The target is D-glycero-beta-D-manno-heptose 1-phosphate adenylyltransferase from a Flavobacteriales bacterium.

Target sequence: MKNNINFNKKIFSVDALASQVRRWREQNEKIIFTNGCFDILHNGHLEILASAANLGGKLIVALNSDSSVKKLKGKSRPINNESDRKKFLSYFNFIDSITSFNDKTPYNLIKKLKPDFIVKGGDYKKEEVIGYDILKEYGGDVIIFPFKNGFSTTNIINQSKNL

Starting minibinder sequence: SIIRNYLAAQREAGMSAKEILEFAAILLEQAEDVDDFPEFYDKAIEILDEFKEAQKKGKSDEVNEKLLEKLLKLFKKAE

All structures and outcomes here are computed predictions about the binding interface, not measurements.

Trial 1. What does E19Q + V34S do to the starting binder?

Result: Predicted binding is essentially unchanged. Binder Glu19, in helix 2, only grazes the target's Asn43, as does the uncharged glutamine. Loop position 34 makes no lasting contact as valine or serine. Both seem too peripheral to matter much, and the starting design stays.

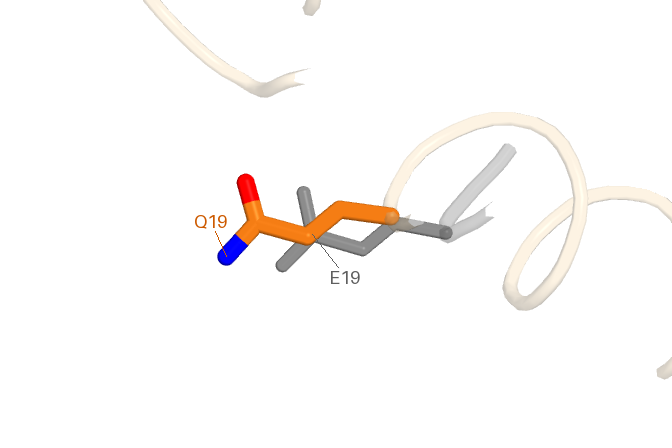
E19Q, with no target residue near enough to draw; close-ups show old side chains in gray, new ones in orange and target residues in blue. Each close-up shows one of several predicted models, with close polar atoms joined by dashes; the description keeps to bonds found in a majority of the models.

Trial 2. How does the binder fare with two methionines in helix 1, I2M + A13M?

Result: It is predicted to bind about as well as before. Met2 keeps isoleucine's contacts with target Lys87 and Phe88 and adds Tyr91, while Met13 rests on target Ile40 as alanine does. Binder Tyr6 swaps some of its backbone hydrogen bonds for another. The longer side chains bring no net gain and are not kept.

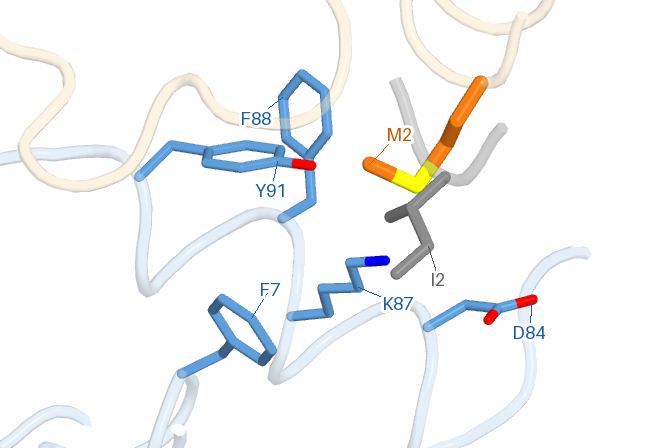
I2M beside target Lys87, Phe88 and Tyr91.

Trial 3. What follows from L27A + A31I, in helix 2 and the loop after it?

Result: The variant is predicted to bind better. Binder Leu27 lies against target Phe88, Tyr91 and Phe92, whereas alanine keeps only Phe92. Ile31 packs against Tyr91, which Ala31 hardly reaches, and binder Ile3 gains Phe88, although Ile26 loses target Thr153 and Ile157. Redistributing nonpolar bulk may fit this aromatic patch better, but neither mutation can be credited alone. Both carry forward into the best design so far.

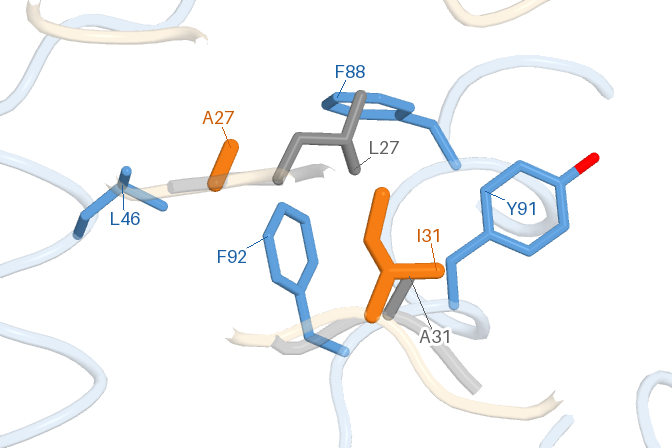
L27A + A31I with target Leu46, Phe88, Tyr91 and Phe92.

Trial 4. What is the effect of A9I + E12K in helix 1?

Result: Predicted binding is greatly reduced. Binder Ala9 skims target Ile40, Ile79 and Asn80, and isoleucine presses against the last two. Position 12 has no stable contact with either charge. Binder Tyr6 loses target Arg85 but regains a hydrogen bond to the backbone of Asp39. Crowding or the charge reversal could be responsible, though the contacts do not explain so large a drop. The pair is discarded.

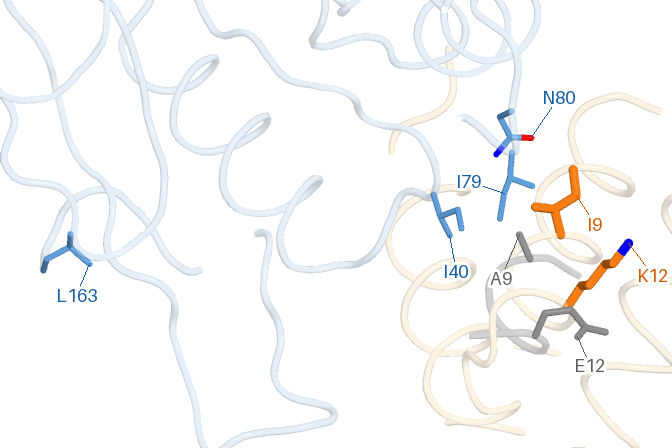
A9I + E12K near target Ile40, Ile79 and Asn80.

Trial 5. What happens when Y6Q + Q10Y moves the tyrosine one turn along helix 1?

Result: The calculation strongly disfavors it. In the best design so far, Tyr6 packs against target Leu41, Asn80, Arg85 and Phe88 and hydrogen-bonds to the backbone of Phe38, while Gln10 bonds to the backbone of Leu41. The variant cannot be placed reliably, so its contacts are unknown. It plausibly sacrifices both nonpolar packing and a polar anchor, and it is dropped.

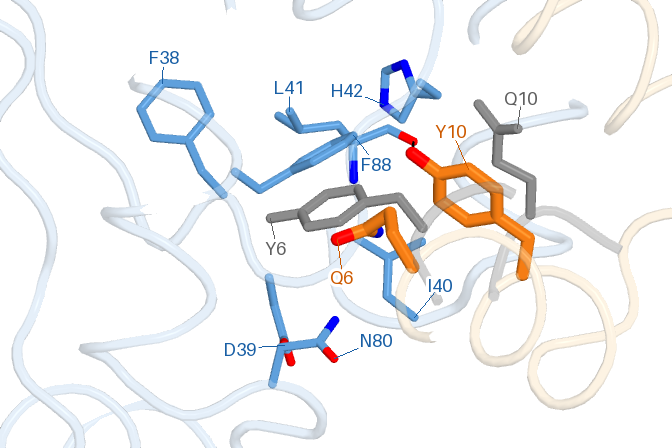
Y6Q + Q10Y with target Phe38, Leu41, Asn80 and Phe88.

Trial 6. How do the smaller helix 1 side chains of I2V + Y6I compare?

Result: This variant is a better predicted binder. Val2 retains target Lys87 and Phe88 and adds Asp84. Ile6 gives up tyrosine's hydrogen bond and its contact with Arg85, but keeps target Leu41, Asn80 and Phe88. Binder Asn5 now hydrogen-bonds with target Asn80 and Asp84, and binder Ala9 meets target Ile79. Together, the compact side chains may let the helix settle closer. Both join the best design so far.

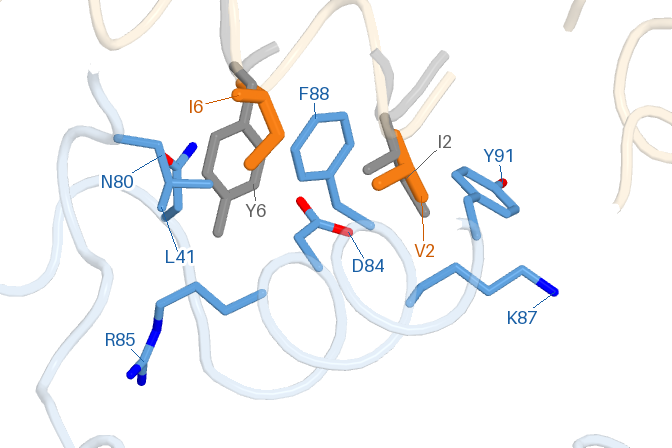
I2V + Y6I with target Leu41, Asn80, Asp84, Lys87 and Phe88.

Trial 7. What comes of Q30L + V34G, at the end of helix 2 and in the following loop?

Result: The calculation has no clear preference. Binder Gln30 lies against target Phe92 and Phe94 and shares a backbone hydrogen bond with Asn93. Leucine keeps both rings and adds Leu46, but that bond disappears, as does one from binder Asp36 to target Tyr91. Position 34 still makes no lasting contact. Gains and losses may cancel, and neither mutation is kept.

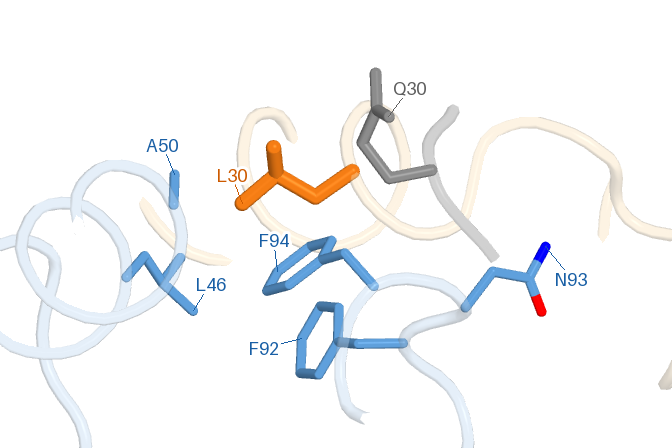
Q30L beside target Leu46, Phe92, Asn93 and Phe94.

Trial 8. How does the design respond to Q10D + A27G, one in each helix?

Result: It is predicted to bind far more weakly. Binder Asp10 loses glutamine's hydrogen bond to the backbone of target Leu41; aspartate is shorter and normally cannot donate such a bond. Gly27 lacks the methyl group that meets target Phe92 and may also loosen its helix. The binder shifts, losing the bond from Asn5 to target Asn80 and the packing of Ala9 on target Ile79. Either mutation could contribute, and both are set aside.

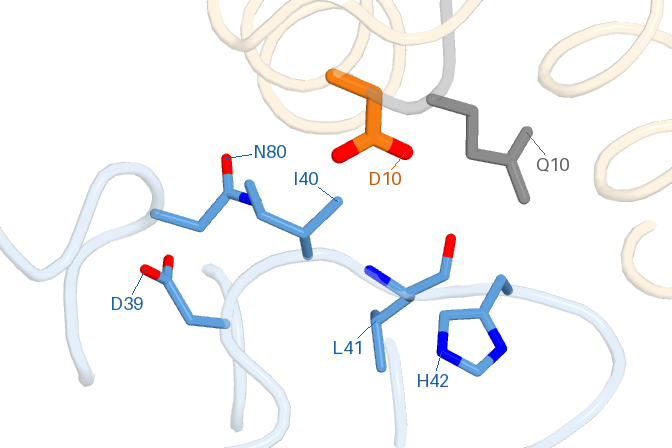
Q10D near target Asp39, Ile40 and Leu41.

Trial 9. What does Q10H in helix 1 do alongside a loop mutation, as Q10H + D33Q?

Result: Predicted binding is reduced. Binder His10 preserves the hydrogen bond to target Leu41 and adds packing on Ile40, while position 33 loses its faint contact with target Tyr91. However, binder Asn5 loses its bond to target Asn80, Ile6 leaves target Leu41, and Ile26 trades target Leu46 for Asn43. The rigid ring may disturb how the helices sit. Gln10 and Asp33 stay.

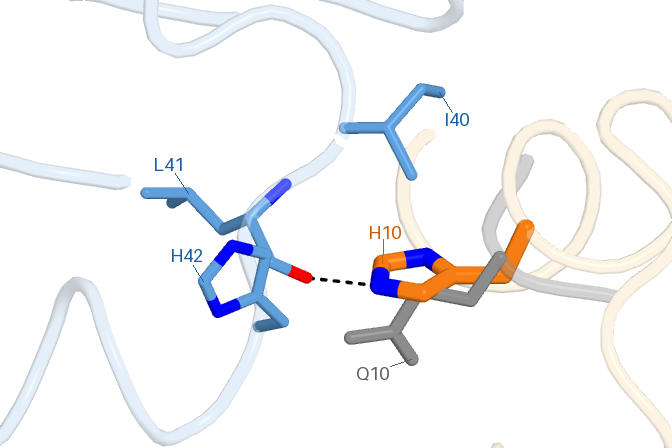
Q10H with target Ile40, Leu41 and His42.

Trial 10. What if D33I + D36W replaces two acidic loop residues with hydrophobic ones?

Result: Predicted binding hardly moves. Binder Ile33 packs against target Tyr91, which aspartate only brushes. Asp36 forms a salt bridge with target Lys87 and a hydrogen bond with Tyr91, whereas tryptophan finds no stable partner. Either those polar links contribute little or the new packing offsets their loss. The pair is not adopted.

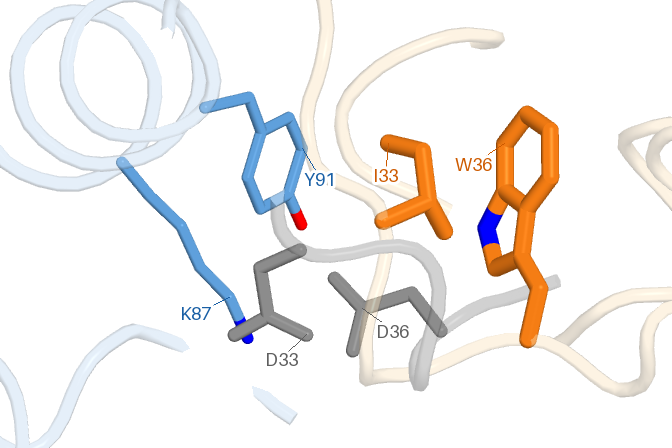
D33I + D36W near target Lys87 and Tyr91.

Trial 11. How does I6M + F23Y, one mutation in each helix, turn out?

Result: The variant is a much poorer predicted binder. Its side chains keep the same target partners: Leu41, Asn80 and Phe88 for Met6, and Leu41, His42, Asn43, Leu46 and Phe88 for Tyr23. Yet binder Asn5 loses both its hydrogen bonds. Tyrosine's hydroxyl may sit badly in this largely nonpolar site, or the longer methionine may displace helix 1. The trial cannot separate these, and neither mutation is kept.

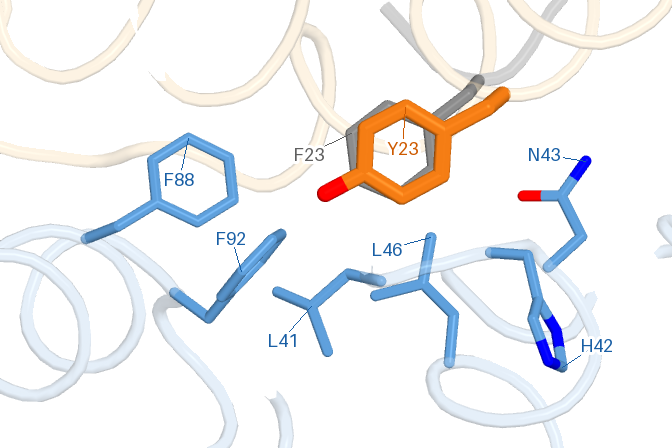
F23Y among target Leu41, His42, Asn43, Leu46 and Phe88.

Trial 12. What is the outcome of removing two negative charges with E12Q + E22S?

Result: The variant is predicted to bind much as before. Binder Gln12, in helix 1, reaches target Ile79, where glutamate has no lasting contact. Ser22, in helix 2, turns a glancing contact with target Asn43 into a hydrogen bond. Such contacts at the rim probably gain little over contact with water. The best design so far stands.

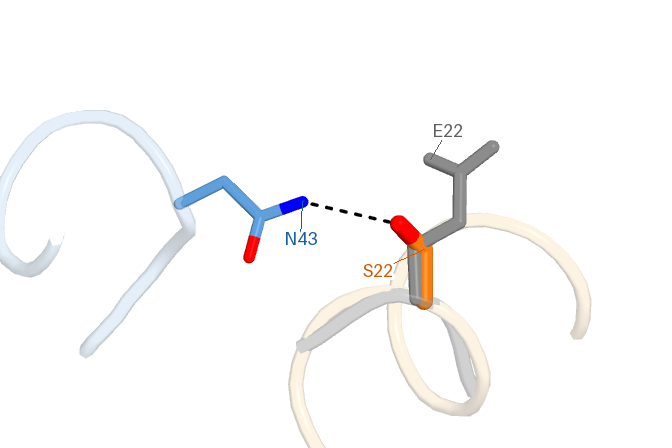
E22S beside target Asn43, with the old binder overlaid on the new pose.

Trial 13. What about A13P + D36S, late in helix 1 and in the loop after helix 2?

Result: Predicted binding falls sharply, and no dependable pose emerges. Before mutation, binder Ala13 rests on target Ile40, and Asp36 engages target Lys87 and Tyr91. Those polar links are lost without net cost in trial 10, so proline is the likelier cause: it lacks the backbone hydrogen that a helix uses for bonding. Both mutations are dropped.

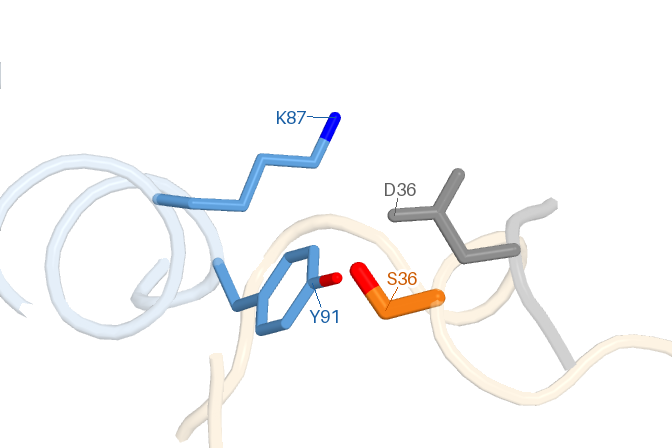
D36S near target Lys87 and Tyr91, with the variant overlaid on the earlier design's pose.

Trial 14. What do two aromatic side chains in helix 2, I26Y + Q30W, do?

Result: They leave predicted binding about level. Binder Tyr26 keeps isoleucine's contact with target Leu46 and adds Asn43 and Glu47. Trp30 reproduces glutamine's packing on target Phe92 and Phe94 and its backbone bond with Asn93. This edge seems to have room for large rings without rewarding them, so they are not carried forward.

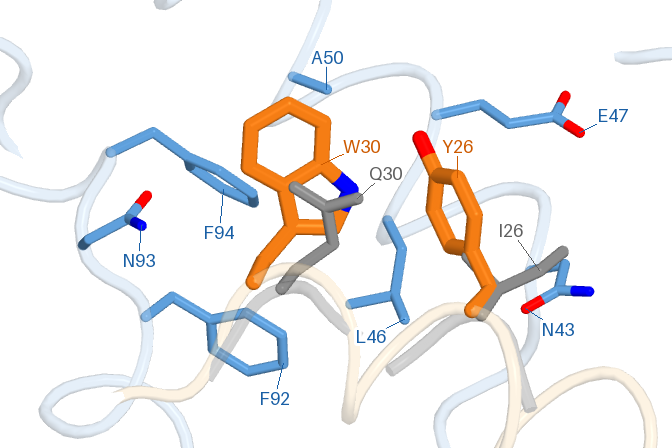
I26Y + Q30W with target Asn43, Leu46, Glu47, Phe92 and Phe94.

Trial 15. How does helix 2 take F23Q + I26V?

Result: The design is predicted to bind much worse. Binder Phe23 spans target Leu41, His42, Asn43, Leu46 and Phe88, but glutamine meets only Ile40 and Leu41. Val26 moves from target Leu46 to His42 and Asn43. The whole binder shifts, breaking both hydrogen bonds of its Asn5. Losing the central ring is the probable cause, though valine is not tested alone. The variant is discarded.

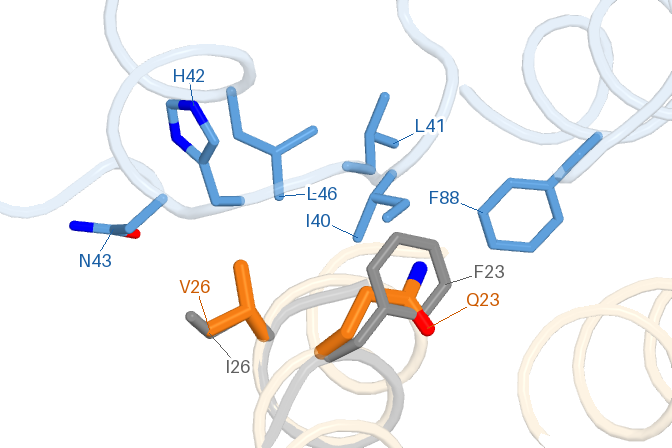
F23Q + I26V with target Ile40, Leu41, His42, Asn43, Leu46 and Phe88, the old binder overlaid on the new pose.

Trial 16. What changes with I26E + E32K, in helix 2 and the following loop?

Result: Predicted binding is about the same. Binder Glu26 still lies against target Leu46, presumably through its methylene groups. Glu32 touches target Asn93 and shares a backbone hydrogen bond with Tyr91, while lysine holds neither contact. Both positions appear tolerant, but the mutations are not kept.

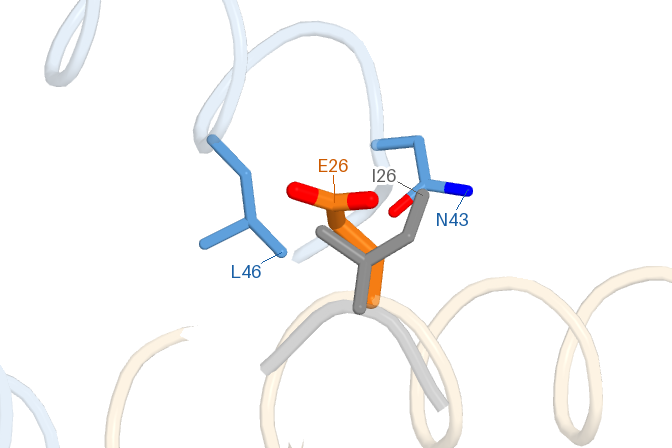
I26E beside target Asn43 and Leu46.

Trial 17. Where does Q10G + I26K, one in each helix, leave the design?

Result: It is heavily disfavored by the calculation, which finds no trustworthy pose. Glycine removes the binder side chain that bonds to target Leu41 and tends to destabilize helices. Lysine replaces the isoleucine lying on target Leu46. Since position 26 accepts tyrosine and glutamate, Gly10 is the stronger suspect, though a positive charge may also hurt. Neither is retained.

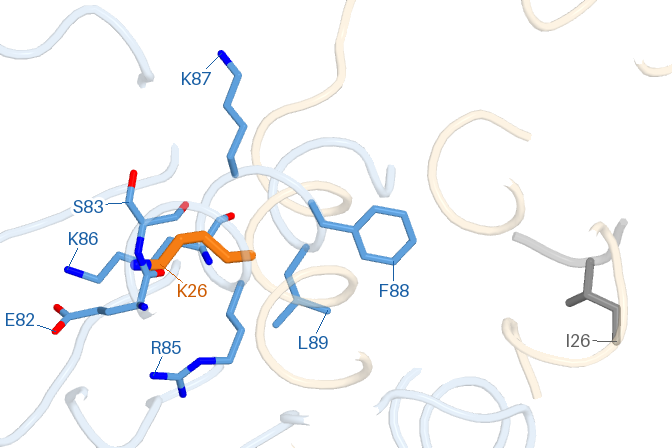
I26K with target Arg85, Lys86, Lys87 and Phe88, the variant overlaid on the earlier design's pose.

Trial 18. What does I3L + Q10H do in helix 1?

Result: The variant is predicted to bind more weakly. Binder Leu3 covers target Phe88 and Tyr91 just as isoleucine does. His10 again bonds to target Leu41 and touches Ile40, and binder Asn5, Ile6 and Ile26 lose the same contacts as in trial 9. This repeat with a different partner mutation points to histidine as the cause. The pair is not adopted.

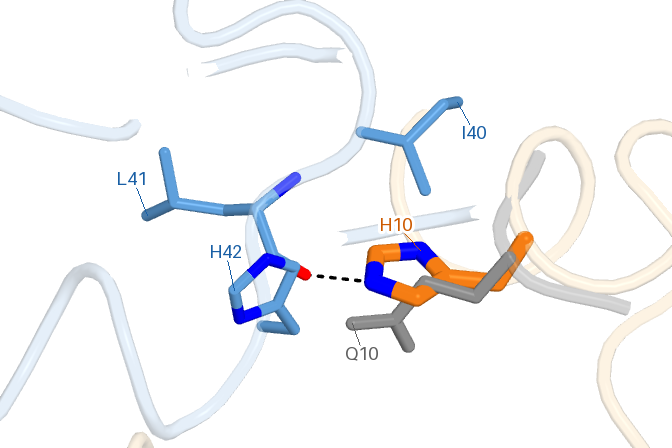
Q10H next to target Ile40, Leu41 and His42.

The best design overall comes from trial 6 and carries I2V + Y6I + L27A + A31I. It is predicted to bind far better than the starting design, with a confidently modelled interface.

Final sequence: SVIRNILAAQREAGMSAKEILEFAAIALEQIEDVDDFPEFYDKAIEILDEFKEAQKKGKSDEVNEKLLEKLLKLFKKAE

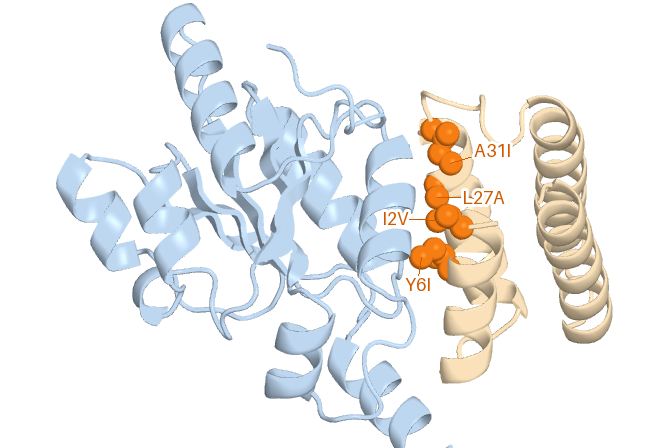
The final complex, with the target in pale blue, the binder in pale orange and the side chains that differ from the start as orange spheres.

Against this target, the predictions favor well-fitted nonpolar packing on Leu41, Leu46, Phe88, Tyr91 and Phe92. Binder Phe23 sits at the center, flanked by Ile3 and Ile6. Compact Val2 and Ile6 are favored together, apparently letting Asn5 bond to target Asn80 and Asp84. Small Ala27 with branched Ile31 suits the aromatic patch. Glutamine is the preferred side chain at binder position 10, where it bonds to the backbone of target Leu41; every variant replacing it is a poorer predicted binder.

Binder positions 19, 22, 26, 30, 32, 33, 34 and 36 accept at least some substitutions, but extra contacts there bring no predicted gain. The calculations suggest avoiding polar replacements for Phe23, proline or glycine in the contacting helices, and extra bulk at position 9 or a positive charge at 12. Because mutations come in pairs, each of these individual preferences remains an inference.